A binder at this site has to satisfy several kinds of chemistry at once: exposed backbone groups along a strand, small nonpolar patches, and polar side chains that are costly to pull out of water. The target is a GIY-YIG nuclease family protein from Gammaproteobacteria, possibly just one domain of it. Nothing here is measured in the lab; the structures are predicted, and every effect is judged by calculation.

Target sequence: MSDEWHLYVLHCADGRLYAGISTDPQRRLGEHAAGGQRAAKALRGKGPFAVVFTQLIGSRAEAQRAEYRFKQLTRPQKNKVIDQACFNWLDDA

Starting minibinder, 92 residues: EEEEEFFLSENPEEILRLMRRFRINREDIRIFLELLRRRRKEIMLVLRDDDGNVLIIRGDGTITVRTPDGRVFPARLSRERLIEILEELERE

The two are predicted to dock like this:
């Protein structure tokens, strides 16, 4: 496995946003949509999905931090990240 | 006897017919179209049919169908053609 982890964000049919990390977002999303044991419990059987944002982050640890910080954002802040296609997860100037 | 051919389809009508086999959420299509029109390439639309097949459409026009047994079938449309078929689906 490479150290090329991505943050990805789904828009679900119920209007909620789901954030996750993966080295291969397309494969991971296929697993979520299929609904088997490999799917996230929160997403099982909940396709279709729209992936509205992806960003290469880096190491697994960095991606975990980015995921955590994205999940702490308010919905308007999440919408801004999606609109700008860029998440400044380090919060540095 | 081998099914050696994973087709690369450029026929929008065939892709549209394929997509009609999948569960459609109009709001997801609307959002994907909005971002696609803004030339976002890293976005995806992920659909599932009743047989467990998964269809993934990327903003760059690549399309993938994955069967429950793990086989993968690629296709591709131009961005313009993808917009056309998605607009058709949104109207339904």
């Amino acid at each position: 496995m490479s150290d090329e982890w991505h943050l990805y964000v789904l828009h679900c049919a119920d209007g909620r946003l789901y954030a996750g990390i993966s080295t291969d977002p397309q494969r991971r999303l296929g697993e979520h949509a299929a609904g088997g044991q490999r799917a996230a419990k929160a997403l099982r059987g909940k396709g279709p999905f729209a992936v509205v944002f992806t960003q290469l982050i880096g190491s697994r640890a960095e991606a975990q931090r980015a995921e955590y910080r994205f999940k702490q954002l308010t919905r308007p802040q999440k919408n801004k990240v999606i609109d700008q296609a860029c998440f400044n997860w380090l919060d540095d100037a | 006897e081998e099914e050696e051919e994973f087709f690369l389809s450029e026929n929008p009508e065939e892709i549209l017919r394929l997509m009609r086999r999948f569960r459609i959420n109009r709001e997801d299509i609307r959002i994907f179209l909005e971002l696609l029109r803004r030339r976002r390439k890293e976005i995806m639309l992920v659909l599932r049919d009743d047989d467990g097949n998964v269809l993934i459409i990327r903003g760059d026009g690549t399309i993938t169908v994955r069967t429950p047994d793990g086989r993968v079938f690629p296709a591709r449309l131009s961005r313009e053609r993808l917009i056309e078929i998605l607009e058709e689906l949104e109207r339904e």

The binder lays its first strand alongside target F49 to V51. Its following strands face the target helix bearing Q26, while its second helix and the loop after it reach target H11, V52 and D83. Changes are always in the binder, and each mutant is compared with the parent, the best design up to that point.

V46M alters a first-strand valine that rests against target F49 and shares a backbone hydrogen bond with it. The modelled interface deteriorates sharply, and the mutant cannot be placed with confidence. Methionine is longer and lacks valine's strand-favoring branch, so it may fit the paired strands poorly.

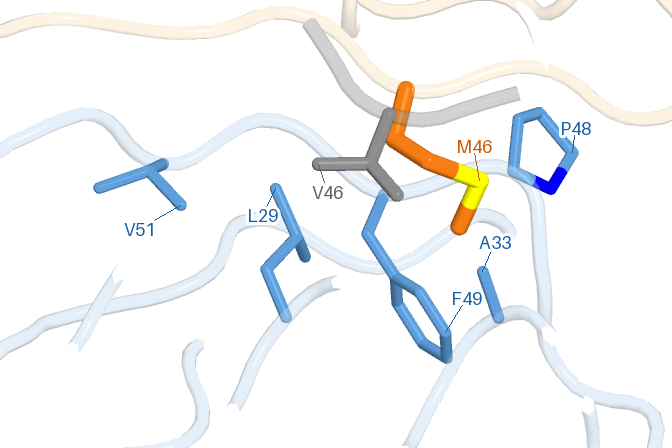
V46M near target L29, F49 and V51, with the old side chain gray, the new one orange and target residues blue. Here and below, any dashes link polar atoms that lie close in one sampled model; the description keeps to bonds found in a majority of the models.

Further along that strand, R48P replaces an arginine that hydrogen-bonds to the backbone of target A33. The calculation strongly favors this mutant, which becomes the parent. The new proline sits against target G47 and P48, and binder V46 picks up target L29. A compact, rigid ring probably suits this loop better than a long, flexible cation.

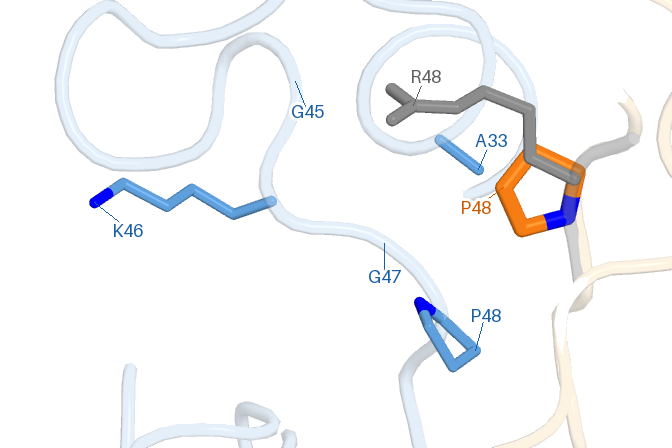
R48P with target A33, G47 and P48.

I43L/L47I swaps isomers at binder positions touching target V52 and P48, respectively. The result is a large deterioration, with no reliable binding geometry. Hydrophobicity is almost unchanged, which points to side-chain shape, though either change could be responsible.

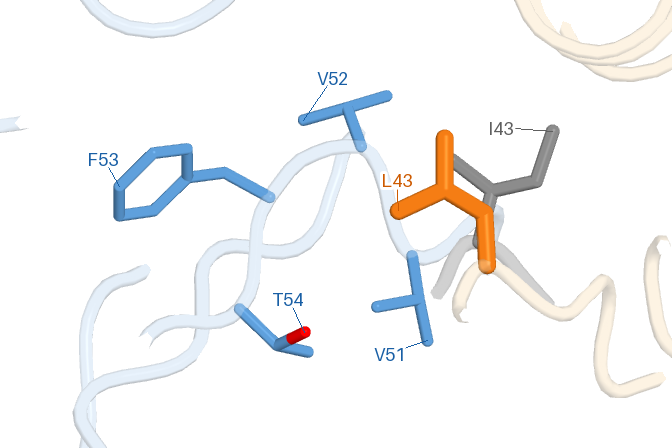
I43L beside target V51 to T54.

In N25E/R40P, the asparagine contacts target A13 and P48, while the arginine hydrogen-bonds to the backbone of target V52 and I82 and leans on A85. The pair is heavily disfavored, and the predicted placement is uncertain. Proline cannot donate those hydrogen bonds and glutamate brings charge to a nonpolar spot; both are plausible causes.

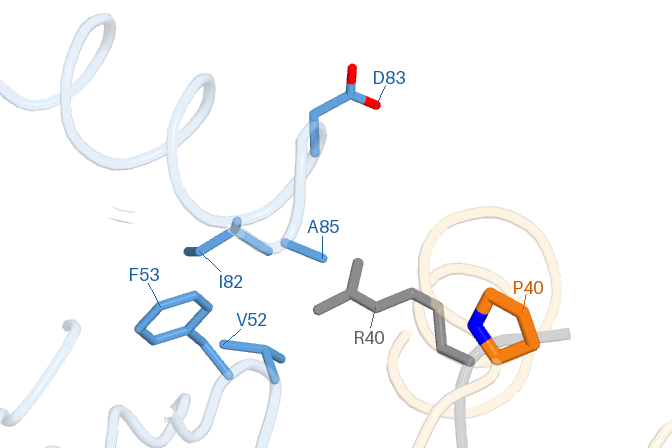
R40P, overlaid on the parent's pose, with target V52, I82 and A85.

E34D shortens a helix residue that has no consistent contact with the target. The modelled interface is essentially unchanged, and the parent stays. Aspartate keeps the charge and also stays clear of the target, although binder E27 now touches target H11.

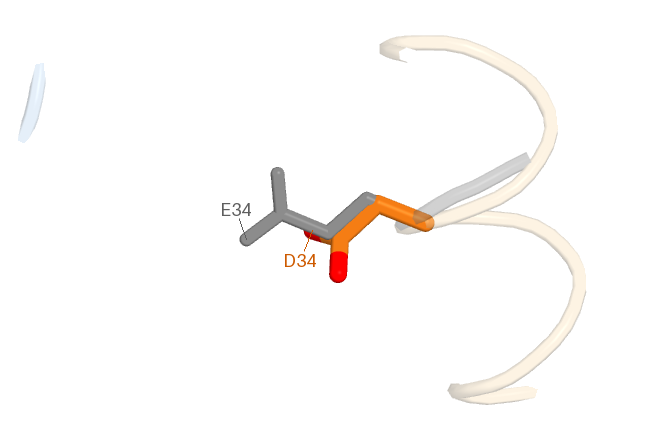
E34D, with no target residue near enough to draw.

D28L/G70N changes an aspartate that hydrogen-bonds to target H11 and touches A50, along with a glycine that makes no regular contact. The modelled interface improves, and both changes are carried forward. Leucine spreads across target H11, A13, P48, F49 and A50, and binder R23 reaches target P48. With binder N70 making no lasting contact, covering this largely nonpolar patch is the likelier explanation, though the pair does not separate the two.

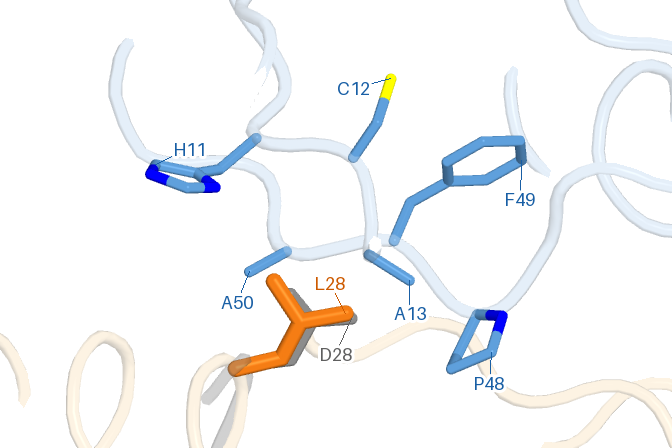
D28L against target H11, A13, P48, F49 and A50.

R38E reverses the charge of a residue that forms a salt bridge with target D83 and hydrogen-bonds to its backbone. The calculation is indifferent, so arginine is retained. Glutamate holds no contact with the target, suggesting that the ion pair contributes little, perhaps because water competes for it.

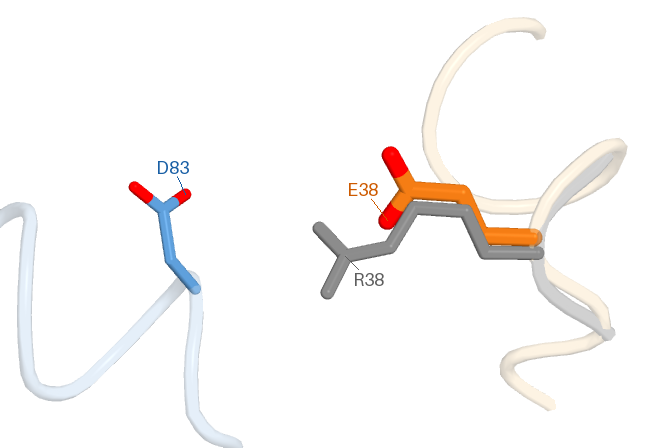
R38E and target D83.

On the binder's third strand, R66Y replaces an arginine with no persistent target contact. This mutant is favored and takes over as the parent. Tyrosine lies along target Q26, G30 and E31 and hydrogen-bonds to Q26. Binder I56 gains target L29 and V46 regains F49, while contacts of binder L28, M44 and L47 thin out. Glycine leaves a flat place on a helix, which a broad ring is probably well suited to cover.

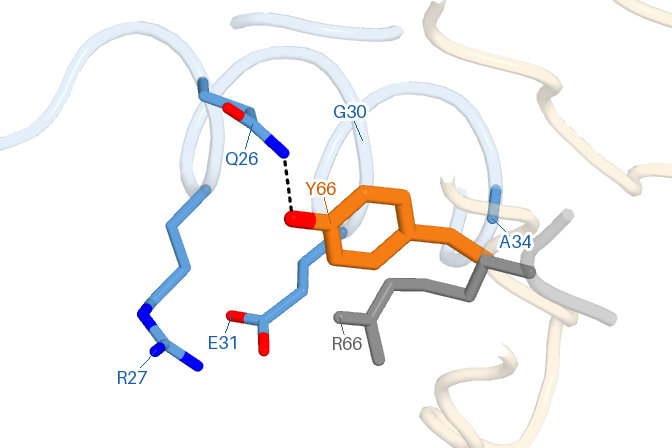
R66Y with target Q26, G30 and E31.

M44L alters a first-strand methionine that touches target Q26 and V51 and pairs with the V51 backbone. The modelled interface deteriorates. Leucine preserves the pairing but trades Q26 for L29, and the binder shifts: its I56 leaves the target helix and its Y66 loses the hydrogen bond to Q26. A branched side chain may not settle where a slender one does.

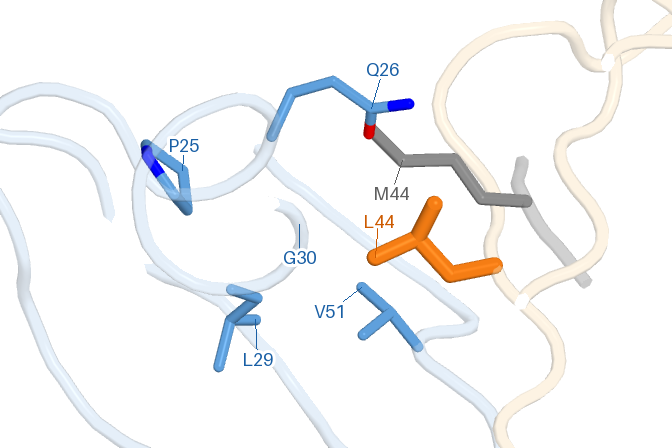
M44L among target Q26, L29 and V51.

E42D/L45N changes two residues that only graze the target, the glutamate at T54 and the leucine at F49 and A50. The calculation disfavors it by a wide margin. Both replacements still only brush the target strand, while binder Y66 loses target Q26 and E31, and binder V54 loses A34. The local contacts explain little; asparagine, a poor strand former, might unsettle the binder's sheet.

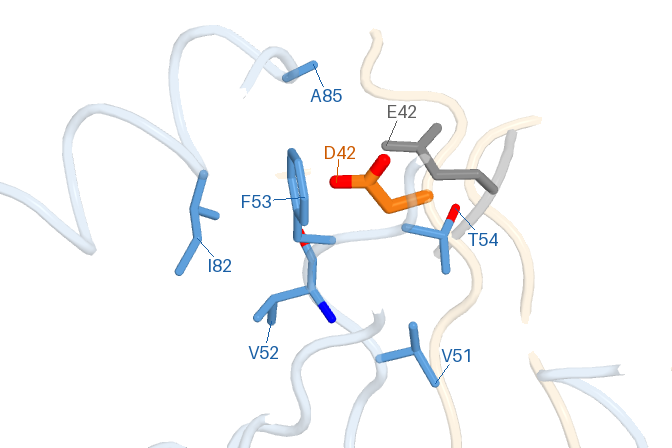
E42D near target V51 to T54.

M44F puts a ring in place of the methionine lying against target Q26 and V51. It is disfavored. Phenylalanine keeps those contacts and adds P25 and L29, but binder Y66 comes off target G30 and E31, and binder I56 off L29. The extra bulk seems to buy local contact at its neighbors' expense.

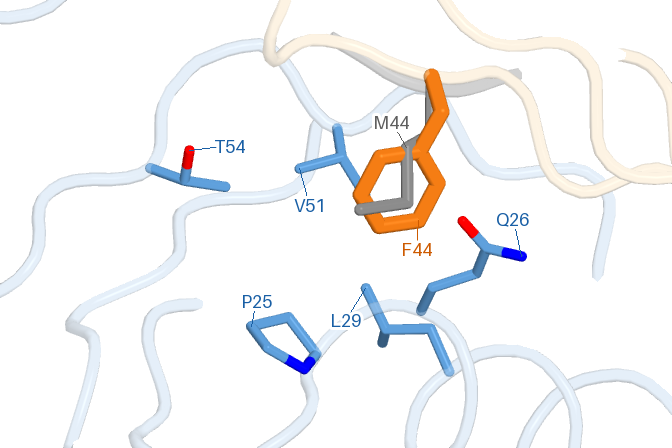
M44F with target P25, Q26, L29 and V51.

With M44I, the same methionine, between target Q26 and V51, gives way to a side chain branched close to the backbone. Here the modelled interface deteriorates. Isoleucine retains the strand pairing and adds target L29, yet the binder moves, pulling its V54 off A33 and A34 and its I56 off Q26. Taken together, these replacements suggest that the position needs methionine's unbranched flexibility as well as its hydrophobicity.

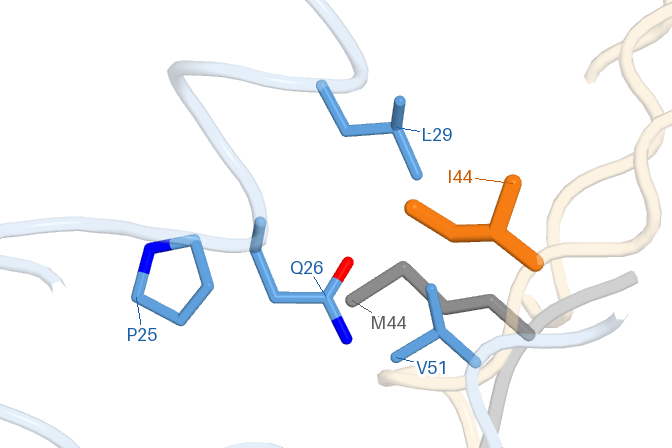
M44I with target Q26, L29 and V51.

L28N makes a polar residue of the leucine now covering target A13, P48 and F49. The calculation disfavors the change. Asparagine hydrogen-bonds to target H11, as the original aspartate did, and touches F49 and A50, but gives up A13 and P48. Since binder N70 is still present, this supports the view that nonpolar coverage at position 28 outweighs the hydrogen bond.

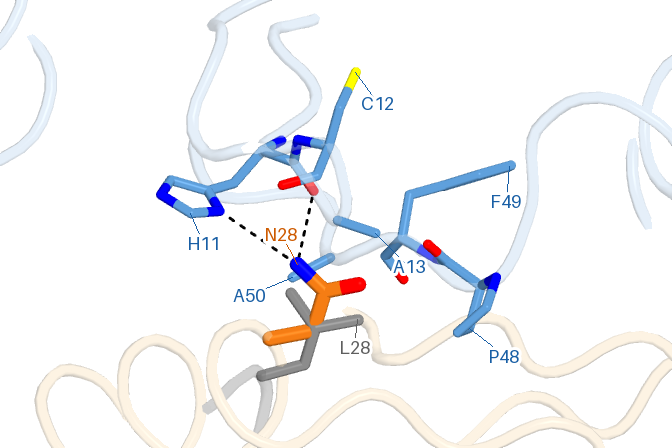
L28N near target H11, A13, P48 and F49.

In the second strand, I56N replaces an isoleucine resting on target Q26 and L29. A deterioration of the modelled interface follows. Asparagine merely skims target G30, and binder Y66 loses its hold on Q26. The isoleucine probably both covers the helix and helps position the tyrosine.

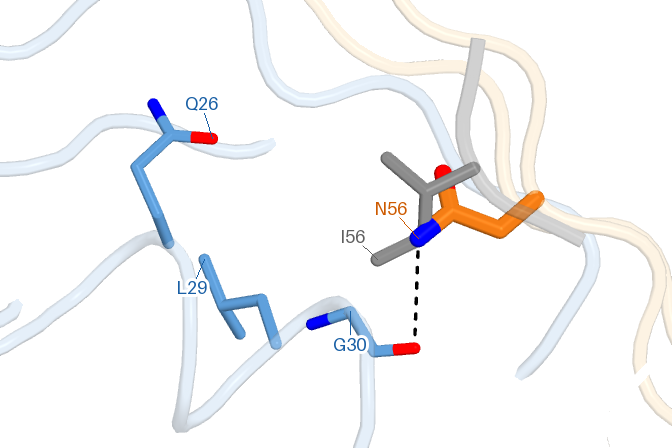
I56N facing target Q26, L29 and G30.

Y66V removes the ring that spans target Q26, G30 and E31 and hydrogen-bonds to Q26. This mutant is disfavored. Valine meets target A33 and A34 instead, and binder I56 loses Q26 and L29. It is presumably too short to span the same stretch of helix.

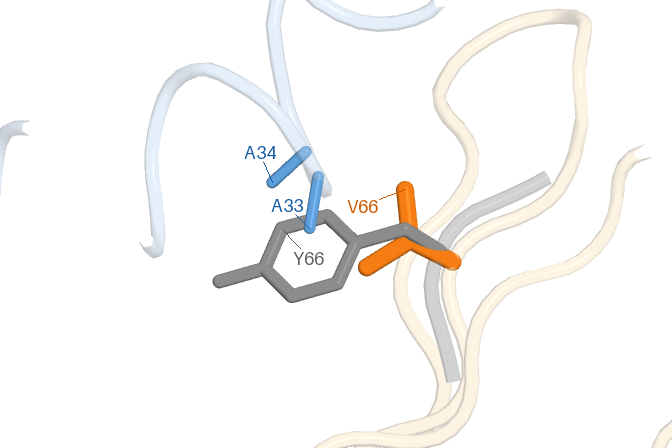
Y66V with target A33 and A34, the parent binder overlaid on the new pose.

I31R introduces a charge where the binder's second helix touches target H11. The modelled interface deteriorates. Arginine keeps H11 and forms a salt bridge with target D83, but the binder is displaced, its V54 losing A34 and its I56 losing Q26 and L29. The new polar contacts apparently do not repay that lost packing.

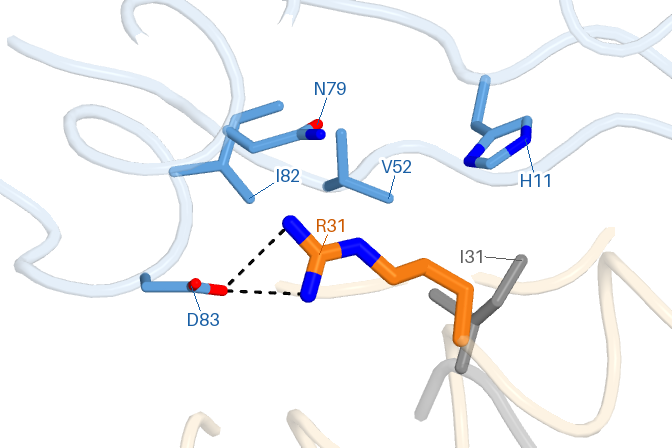
I31R with target H11 and D83.

Y66H offers a smaller, more polar ring in place of the tyrosine on target Q26, G30 and E31. The calculation disfavors it. Histidine touches only target A34, and binder I56 lets go of Q26 and L29. Aromaticity alone seems insufficient; tyrosine's reach and hydroxyl may both matter.

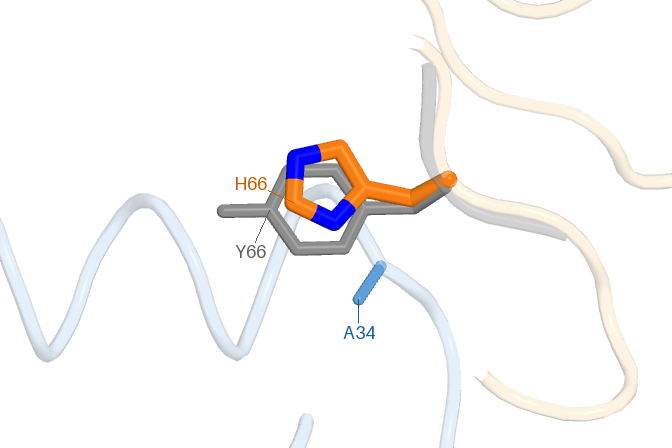
Y66H with target A34, the parent binder overlaid on the new pose.

R38L/R40Q removes the arginine paired with target D83 and the one bonded to the backbone of target V52 and I82. The modelled interface deteriorates. Leucine rests on D83 and glutamine bonds to the I82 and D83 backbone, but the link to V52 is gone and the binder shifts, loosening its grip on Q26. Because an earlier parent tolerated R38E, R40Q is the stronger suspect, though it is not tested alone.

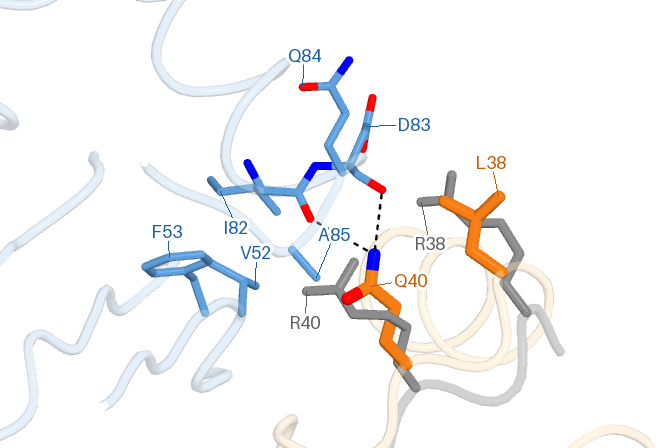
R38L/R40Q near target V52, I82, D83 and A85.

L47F enlarges a first-strand leucine that now has only fleeting contact with target P48. It is disfavored by the calculation. The ring does settle on that proline, but binder I56 loses target Q26 and L29, and binder Y66 its hydrogen bond. Added bulk here may lever the sheet away from the target helix.

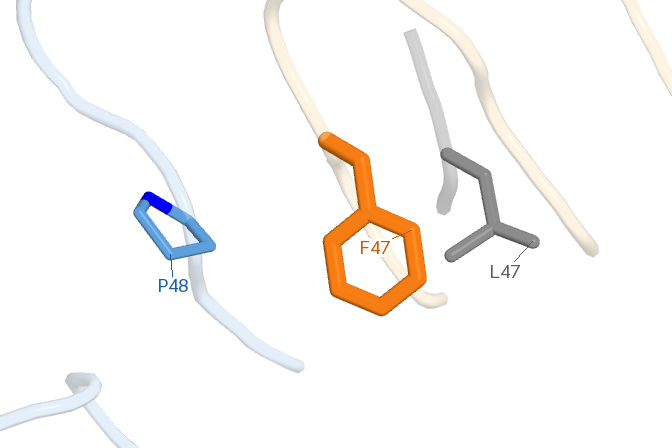
L47F against target P48.

The best design overall is therefore D28L/R48P/R66Y/G70N, with a confidently predicted interface that is greatly improved over the start.

Final sequence: EEEEEFFLSENPEEILRLMRRFRINRELIRIFLELLRRRRKEIMLVLPDDDGNVLIIRGDGTITVYTPDNRVFPARLSRERLIEILEELERE

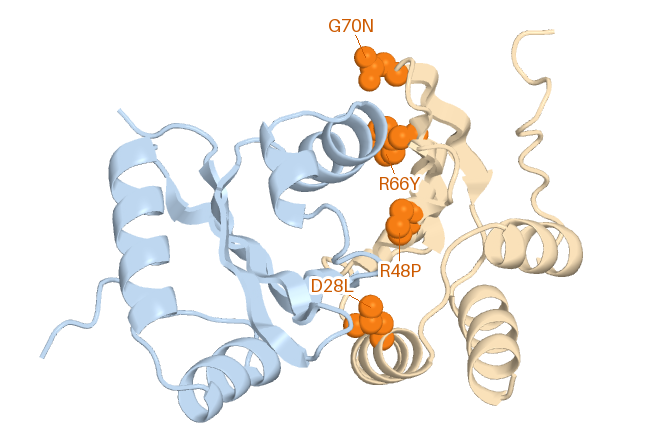
The final complex, with the target pale blue, the binder pale orange and side chains that differ from the start as orange spheres.

The predictions favor a binder that pairs a strand with target F49 and V51 while keeping its sheet seated on the helix from Q26 to A34. Along the binder's pairing strand, that means flexible methionine at 44, compact valine at 46 and proline at 48 against the target loop. Facing the helix, it means nonpolar isoleucine at 56 and tyrosine at 66, covering target G30 and bonding to Q26. Leucine is preferred at binder 28, over target A13 and P48, and isoleucine over arginine at 31. Binder R40, which reaches the target backbone, looks worth keeping, although the evidence comes only from paired changes; the salt bridge to target D83 appears dispensable.

The calculation argues against branching or rings at binder 44, larger side chains at 46 and 47, and polar replacements at 28 and 56. Above all, it warns against gaining a local contact at the cost of the packing on target Q26 and L29, a loss that recurs among the disfavored mutants.